Mutating a nanobody against an HdeA/HdeB family protein

The starting design was a nanobody that sat mainly against one helix of its target, an HdeA/HdeB family protein, with CDR2 reaching over to a nearby loop. Every structure and binding effect described here was computed, not measured.

Target: MRAIILALTMAMTTSSAMADETDDSHRLAVSGRDDYWNCLAREFPRESNKGLSERDFGALIAGACPSERQNFRVALVDFLGLQFPNNEAGANMTTANNAIALAQKDIVTAFARRRAAAK

Starting nanobody: QVQLQESGGGLVQAGGSLRLSCAASGFTRSTYSIGWYRQAPGKEREFVAWIYRDGTTNYADSVKGRFTISRDNAKNTVYLQMNSLKPEDTAVYYCARPYNDGSRKRLYWGQGTQVTVSS

Here is the predicted structure of the unmutated complex.
Amino acid sequence: MRAIILALTMAMTTSSAMADETDDSHRLAVSGRDDYWNCLAREFPRESNKGLSERDFGALIAGACPSERQNFRVALVDFLGLQFPNNEAGANMTTANNAIALAQKDIVTAFARRRAAAK
Amino acid sequence: QVQLQESGGGLVQAGGSLRLSCAASGFTRSTYSIGWYRQAPGKEREFVAWIYRDGTTNYADSVKGRFTISRDNAKNTVYLQMNSLKPEDTAVYYCARPYNDGSRKRLYWGQGTQVTVSS
């Protein structure tokens, strides 16, 4: 898990009960990210996927793990709402969906690298 | 004491409609993200619909265009309007929301309401 979710690792500048809630929601977002990525990673070694092109694996990954994907989205949007309370409606959803897309890209990139190394 | 209480389930013919309600009490904030999951016999619990703090929504692909989530913050109640019901929608429907009281729980779950769609 790269520094892709860099915003999850930065700034702990607010204090009091709000800072505690923000720290708790940050941990839940990190846990949700890890759960989602670990679920996606199970597709990586599957023999049934071995012959897929990078594009076809990408399509499979985009539809994979829908419950973990949603759990991550919820946790991340909640955290972003606490961290950035003045964002416009929908902005945190867009950020969360971009983070989801990046997790998918990471596993597809790892798949492509292993295919290249195998031959 | 925090509580989520679902209601509105029942038996309905395919093509029919139901409206589920989830009343929330004991939570300290007036506006929360909250949503619905469902569990069919022999299957894992799956995401259905979510409404975020800022009012944005998202849905599982299987229910898009048929189900609508809404929230009445004054009543601390979330609704799931289910139209064009199919036998595949048969499940126990659970209301869920994030809960950050210092425990490691990701979601607080209601007790569920049964929806049965006959062909």
């Amino acid at each position: 898990m790269r520094a892709i979710i860099l915003a999850l690792t930065m700034a702990m500048t607010t204090s009091s009960a709000m800072a505690d809630e923000t720290d708790d929601s940050h941990r839940l977002a990190v846990s949700g990210r890890d759960d989602y990525w670990n679920c996606l990673a199970r597709e990586f070694p599957r023999e049934s996927n071995k012959g897929l092109s990078e594009r076809d694996f990408g399509a499979l990954i985009a539809g994979a793990c829908p419950s973990e994907r949603q759990n991550f989205r919820v946790a991340l949007v909640d955290f972003l709402g606490l961290q950035f309370p003045n964002n416009e409606a929908g902005a945190n959803m867009t950020t969360a969906n971009n983070a989801i897309a990046l997790a998918q890209k990471d596993i597809v990139t790892a798949f492509a690298r292993r295919r290249a190394a195998a031959k | 004491q925090v509580q989520l209480q679902e209601s509105g389930g029942g038996l309905v013919q395919a093509g029919g409609s139901l409206r589920l309600s989830c009343a929330a009490s004991g939570f300290t904030r007036s506006t929360y993200s909250i949503g619905w999951y469902r569990q069919a016999p022999g299957k894992e619990r799956e995401f259905v619909a979510w409404i975020y703090r800022d009012g944005t929504t998202n849905y599982a692909d299987s229910v898009k265009g048929r189900f609508t989530i809404s929230r009445d913050n004054a009543k601390n109640t979330v609704y799931l309007q289910m139209n064009s019901l199919k036998p595949e929608d048969t499940a126990v429907y659970y209301c869920a929301r994030p809960y950050n009281d210092g425990s490691r729980k990701r979601l607080y779950w209601g007790q569920g309401t049964q929806v049965t769609v006959s062909s």

Numbering runs sequentially along each chain and follows no antibody scheme. In CDR2, Y52 lay across target R73, V74, V77 and M93 and, like N58, hydrogen-bonded to target Q70. Binder W50 rested on target V74, and binder D54 met the target loop at A89 and G90. Framework F47 leaned on target Q70, framework Y37 hydrogen-bonded to target N71, and S33 in CDR1 bonded to target D78. From CDR3, R106 reached target L28 and N71. Each mutant was made from, and compared with, the best design at that point, called the parent.

The first mutant combined R29V, N58E and N100S. Binder R29 had grazed target E21, N100 had grazed target E21 and D24, and N58 had bonded to target Q70. With these mutations introduced, the predicted verdict for binding was severe impairment. The nanobody could no longer be placed with confidence. Putting a longer, charged side chain next to target Q70 was a plausible cause, though the three changes could not be separated.

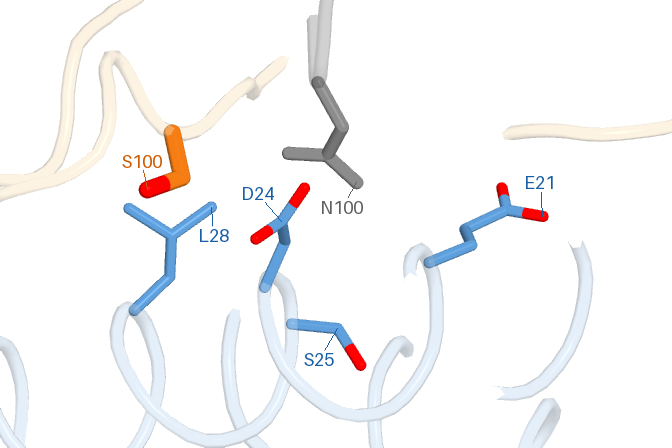
N100S is overlaid on the parent's pose near target E21, D24 and L28, with the old side chain gray, the new one orange and target residues blue. Throughout, dashed lines are the polar contacts of just the one model drawn; the text goes by what most predictions agree on, which may be fewer bonds.

Y52L and R106N replaced the ring spanning target R73, V74, V77 and M93, along with the arginine that touched target L28 and bonded to the backbone of target N71. Given this pair, the model expected greatly diminished binding and found no reliable pose. Leucine is hydrophobic but lacks tyrosine's flat face and hydroxyl, while asparagine has far less reach than arginine. Either loss could have mattered.

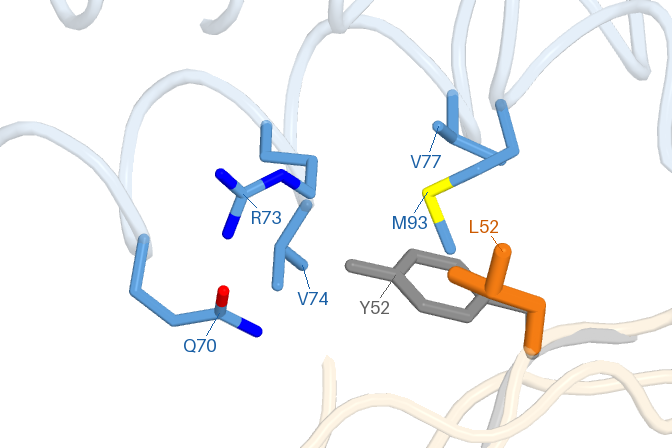
Y52L is overlaid on the parent's pose among target Q70, R73, V74, V77 and M93.

Next came W50Y, P98Y and R106Q. Binder W50 had rested on target V74, P98 had skimmed target V74 and D78, and R106 had met target L28 and N71. Binding-wise, this mutant was predicted to be impaired. Both new tyrosines lay against target V74, but Q106 found no lasting partner, and binder Y37 lost its bond to target N71. The added packing apparently did not make up for those losses.

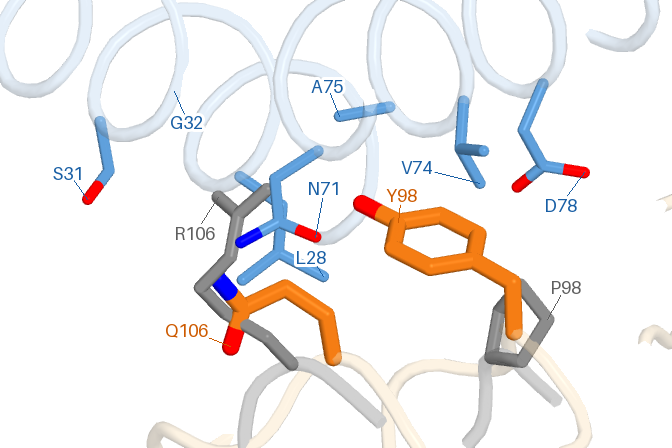
P98Y and R106Q are shown with target L28, N71, V74 and D78.

D54N changed only the aspartate that sat against target A89 and hydrogen-bonded to the backbone of target G90. Owing to this mutation, the modelled complex weakened drastically, leaving no trustworthy pose. Asparagine is nearly the same size and can still form hydrogen bonds, so the carboxylate itself probably mattered, perhaps as a stronger acceptor for a backbone NH.

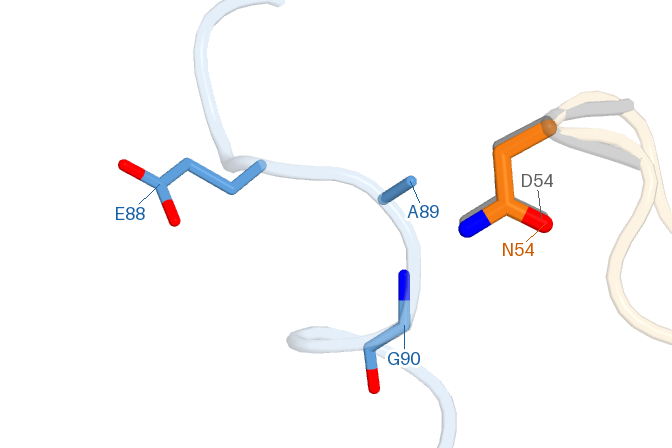
D54N is overlaid on the parent's pose beside target E88, A89 and G90.

D54L and R106E altered that same loop contact together with the arginine at target L28 and N71. With both introduced, the computed verdict was a large impairment, and the nanobody's position became uncertain. Leucine's side chain cannot hydrogen-bond, and glutamate reverses arginine's charge, so both were reasonable suspects.

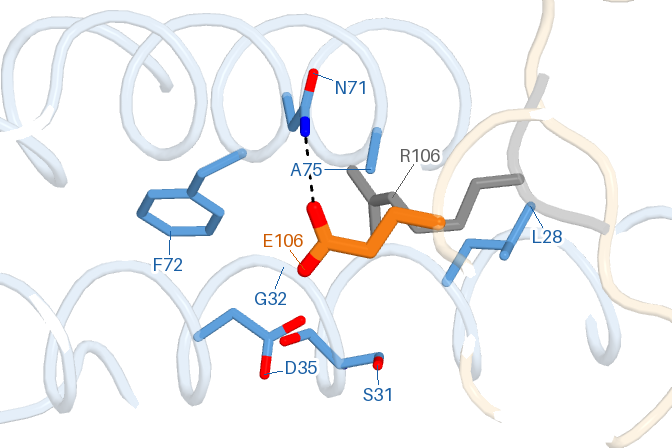
R106E is shown with target L28, S31, D35 and N71.

D54P put proline in place of the aspartate facing target A89 and G90. Given this change, binding was expected to be sharply diminished. No convincing pose emerged. Proline offers no side-chain acceptor, and its constrained backbone may also have distorted the CDR2 turn.

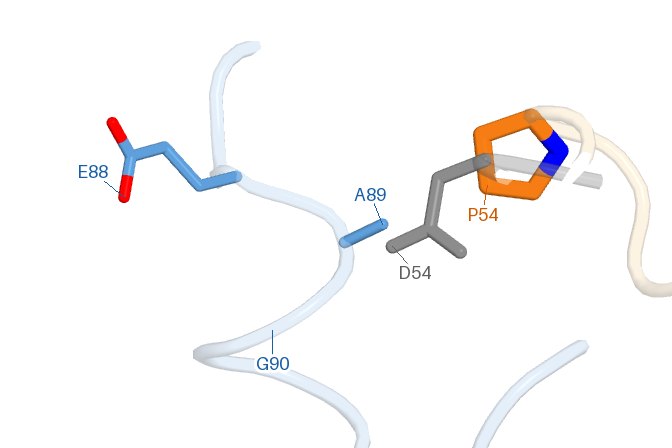
D54P is shown beside target E88, A89 and G90.

Y52R came with G102S. The tyrosine had bonded to target Q70 and covered the patch around target V74, whereas the CDR3 glycine had no regular partner. In binding terms, the mutant was predicted to be badly impaired, with no dependable placement. A flexible, charged side chain probably suited the target's valines poorly, although losing glycine could also have changed the shape of CDR3.

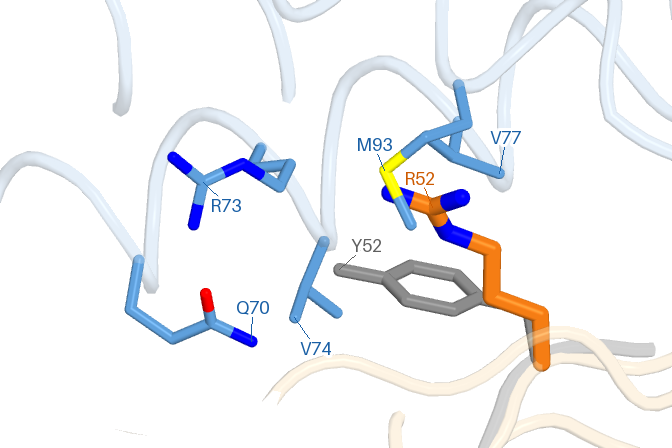
Y52R is overlaid on the parent's pose among target Q70, R73, V74, V77 and M93.

S33V, T56G and N58P were tried together. Binder S33 had bonded to target D78, T56 had brushed target G90 and M93, and N58 had bonded to target Q70. Owing to these mutations, the predicted complex became much weaker, and its geometry was unresolved. Neither valine nor proline has a side chain that could replace those hydrogen bonds, which may explain the result.

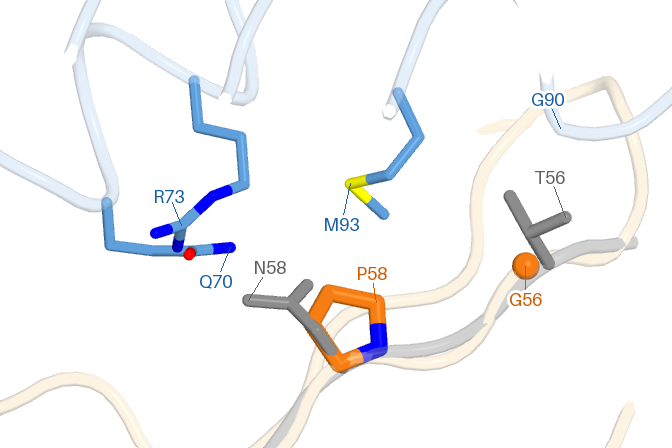
N58P and T56G are overlaid on the parent's pose near target Q70, R73, G90 and M93.

D54Q, T57K and N58K all fell in CDR2, where D54 had held the target loop, T57 had just reached target M93, and N58 had bonded to target Q70. Once they were introduced, the prediction was severe impairment, without a credible pose. Losing the aspartate might have been enough, judging by D54N, so little could be concluded about the lysines.

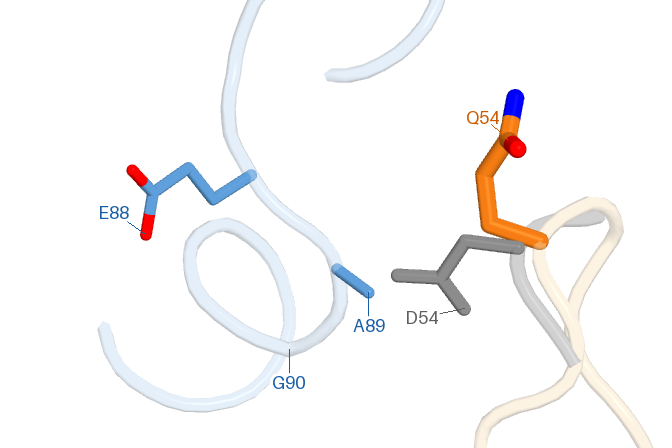
D54Q is overlaid on the parent's pose beside target E88, A89 and G90.

Y99R changed a CDR3 tyrosine that had made no consistent contact with the target. Given Y99R, the model expected improved binding, and this mutant became the parent. The arginine itself only grazed target L28. Elsewhere, binder R53 gained a salt bridge to target D78, while binder N100 gained a hydrogen bond to that aspartate and contact with target S25. The benefit therefore seemed indirect, perhaps arising from a shift in the loops or from added positive charge near an acidic surface.

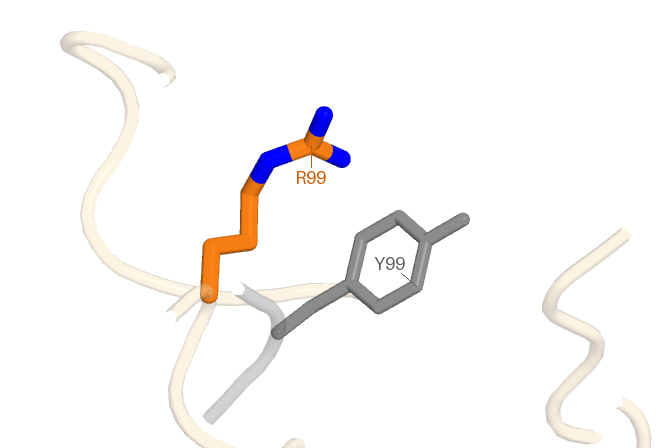
Y99R is shown with no target residue close enough to be drawn.

On that parent, Y52W replaced the tyrosine bonded to target Q70 and lying on target V74, V77 and M93. For binding, the mutant was predicted to be heavily impaired, and it could not be positioned reliably. An aromatic ring alone was apparently insufficient. Tryptophan is bulkier and lacks the hydroxyl, so both fit and hydrogen bonding may have suffered.

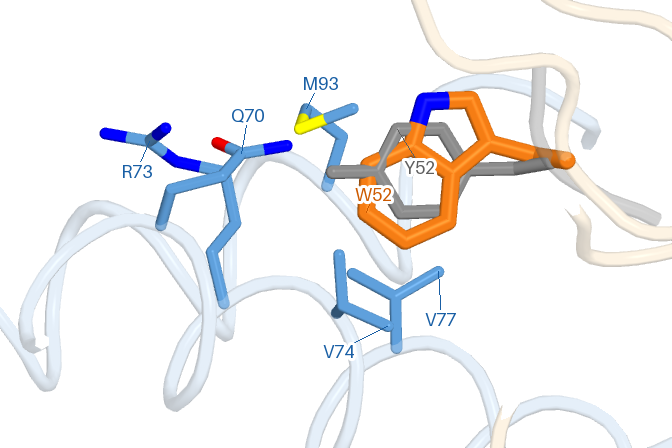
Y52W is shown among target Q70, R73, V74, V77 and M93.

D54Y, N100H and K105W followed. Binder D54 had met target A89 and G90, N100 had touched target E21 and S25 and bonded to target D78, and K105 had lacked a stable partner. With these changes, the computed complex weakened greatly and had no well-defined pose. The missing carboxylate was again a likely contributor, though three new rings could also have crowded the interface.

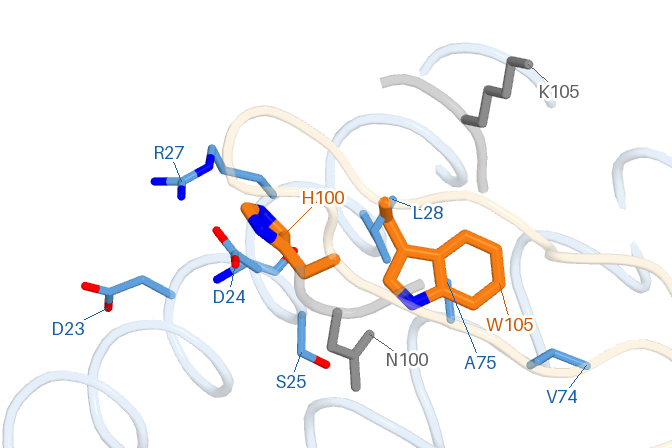
K105W and N100H are overlaid on the parent's pose near target D24, S25, L28, V74 and A75.

D54G removed the side chain at target A89 and G90 altogether. With glycine introduced, the predicted verdict was major impairment, and no pose was convincing. Since the smallest residue failed as well, bulk seemed a poorer explanation at this position than loss of the aspartate's interaction with the loop.

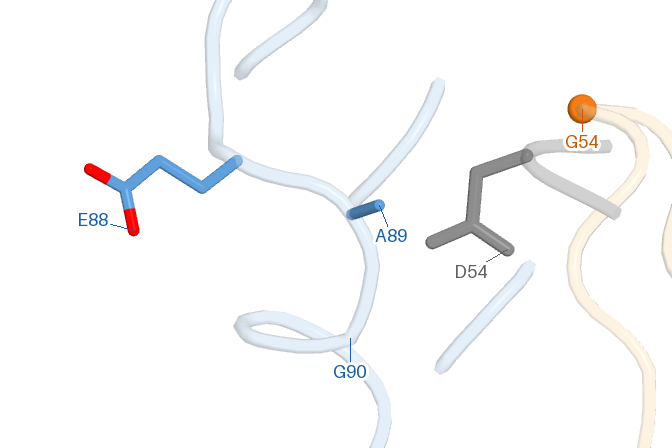
D54G is shown beside target E88, A89 and G90.

R53Y was paired with K105L. Binder R53 had formed salt bridges with target E21 and D78 and leaned on target L82, while K105 had made no lasting contact. Given these two, binding was expected to improve, and both were carried forward. Y53 lay against target V77 and G81 and hydrogen-bonded to target N92, and L105 settled on target N71 and V74. Binder S103 also gained a backbone hydrogen bond to target S31, while binder Y37, P98 and N100 lost contacts with target N71, D78 and S25, respectively. More nonpolar packing along the helix probably outweighed those losses, but neither mutation was tested alone.

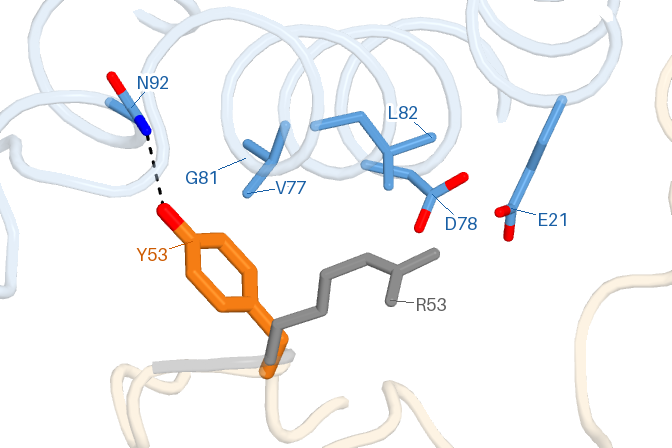
R53Y is shown with target E21, V77, D78, G81, L82 and N92.

W50D, Y53G and L105F then changed the tryptophan on target V74, the tyrosine at target V77, G81 and N92, and the leucine on target N71 and V74. Binding-wise, this mutant was computed to be severely impaired. D50 bonded to target Q70, but binder Y52 and N58 lost their own bonds to it, and Y52 came away from target R73. G53 made no persistent contact. F105 kept the leucine's partners and added target A75, and binder S33 and T56 gained contacts too. Those gains apparently could not offset removing two CDR2 rings and rearranging the bonds around target Q70.

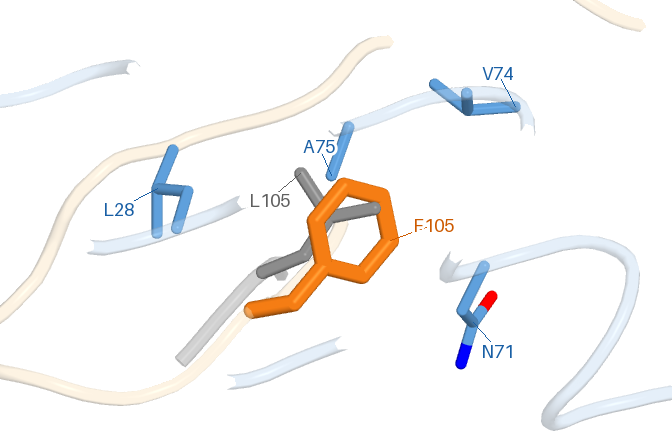
L105F is shown with target L28, N71, V74 and A75.

Y52I and R104M replaced the tyrosine at target Q70 and the adjoining hydrophobic patch, plus a CDR3 arginine that was by then salt-bridged to target D35. Owing to this pair, the modelled complex weakened sharply, with no reliable arrangement. Isoleucine cannot supply a ring or hydroxyl, and methionine cannot form a salt bridge, so both may have contributed.

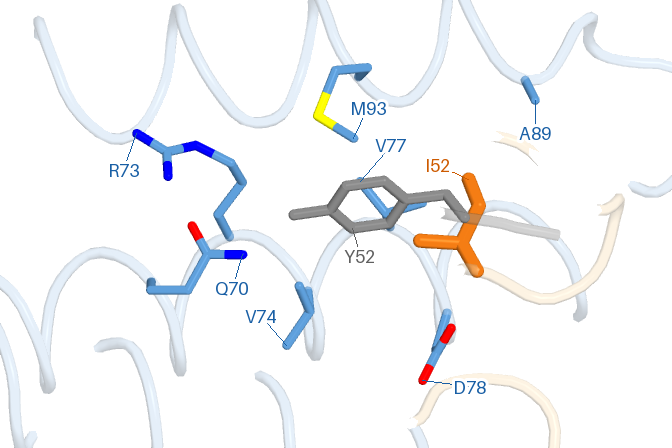
Y52I is shown among target Q70, R73, V74, V77 and M93.

Y53F removed the hydroxyl from the residue that touched target V77 and G81 and bonded to target N92. With phenylalanine introduced, the predicted verdict was essentially no change, and the parent was kept. F53 retained only the contact with target G81, suggesting that the hydrogen bond had added little.

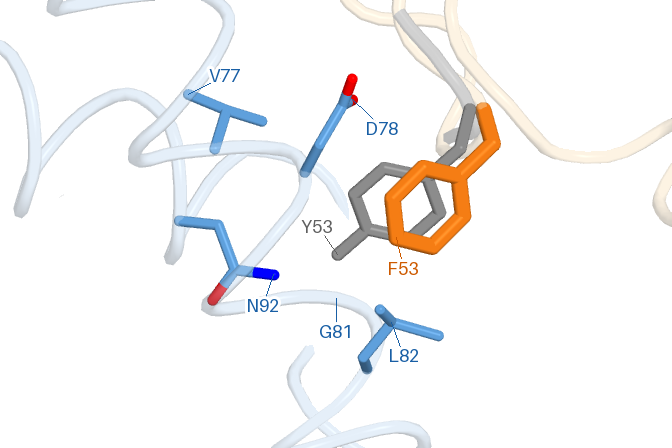
Y53F is shown with target V77, G81 and N92.

Another mutant combined R29V, Y53R and S103G. Binder R29 had no regular partner in this parent, Y53 had met target V77, G81 and N92, and S103 had made a backbone bond to target S31. Given these mutations, the model expected improved binding, and all three were kept. V29 still made no lasting contact, the restored R53 leaned on target L82 without its earlier salt bridges, and G103 skimmed target R27, L28 and S31. Binder L105 traded target N71 for A75. These contacts did not readily explain the gain, but the result suggested that position 53 did not need a ring.

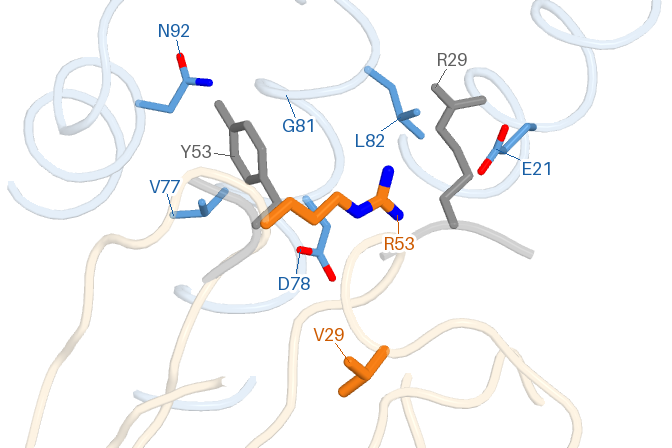
Y53R and R29V are shown with target E21, V77, D78, L82 and N92.

That mutant was the best design overall and was predicted to bind far better than the start, from which it differed by R29V, Y99R, S103G and K105L.

Final nanobody: QVQLQESGGGLVQAGGSLRLSCAASGFTVSTYSIGWYRQAPGKEREFVAWIYRDGTTNYADSVKGRFTISRDNAKNTVYLQMNSLKPEDTAVYYCARPRNDGGRLRLYWGQGTQVTVSS

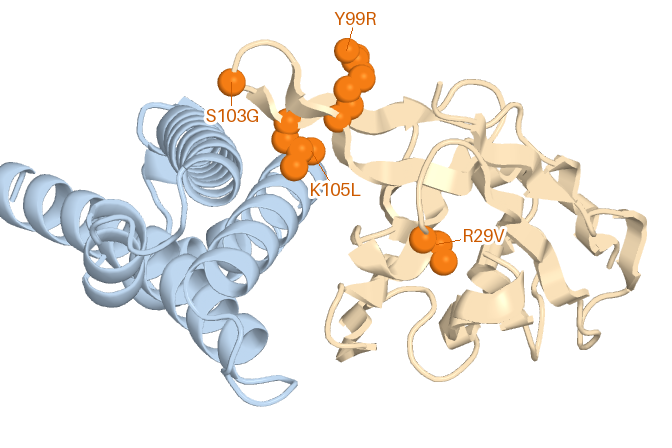
The whole final complex is shown with the target pale blue, the binder pale orange and the side chains that differ from the start as orange spheres.

Against this target, the predictions favored above all a tyrosine at binder position 52, covering the patch around target V74 while bonding to target Q70, and an aspartate at 54 against the target loop. Even Y52W and D54N were very costly on their own. The best design also kept aromatic F47 and W50 on the helix, and small polar S33 and N58 to bond with target D78 and Q70, although none was tested singly.

In CDR3, the predictions favored arginine at 99 and, on less direct evidence, a positive residue at 104 for target D35 and leucine at 105 for target V74 and A75. Binder position 53 was more forgiving, accepting arginine, tyrosine or phenylalanine. The changes to avoid were replacing Y52 or D54 and disturbing the hydrogen bonds around target Q70, even in exchange for new contacts elsewhere.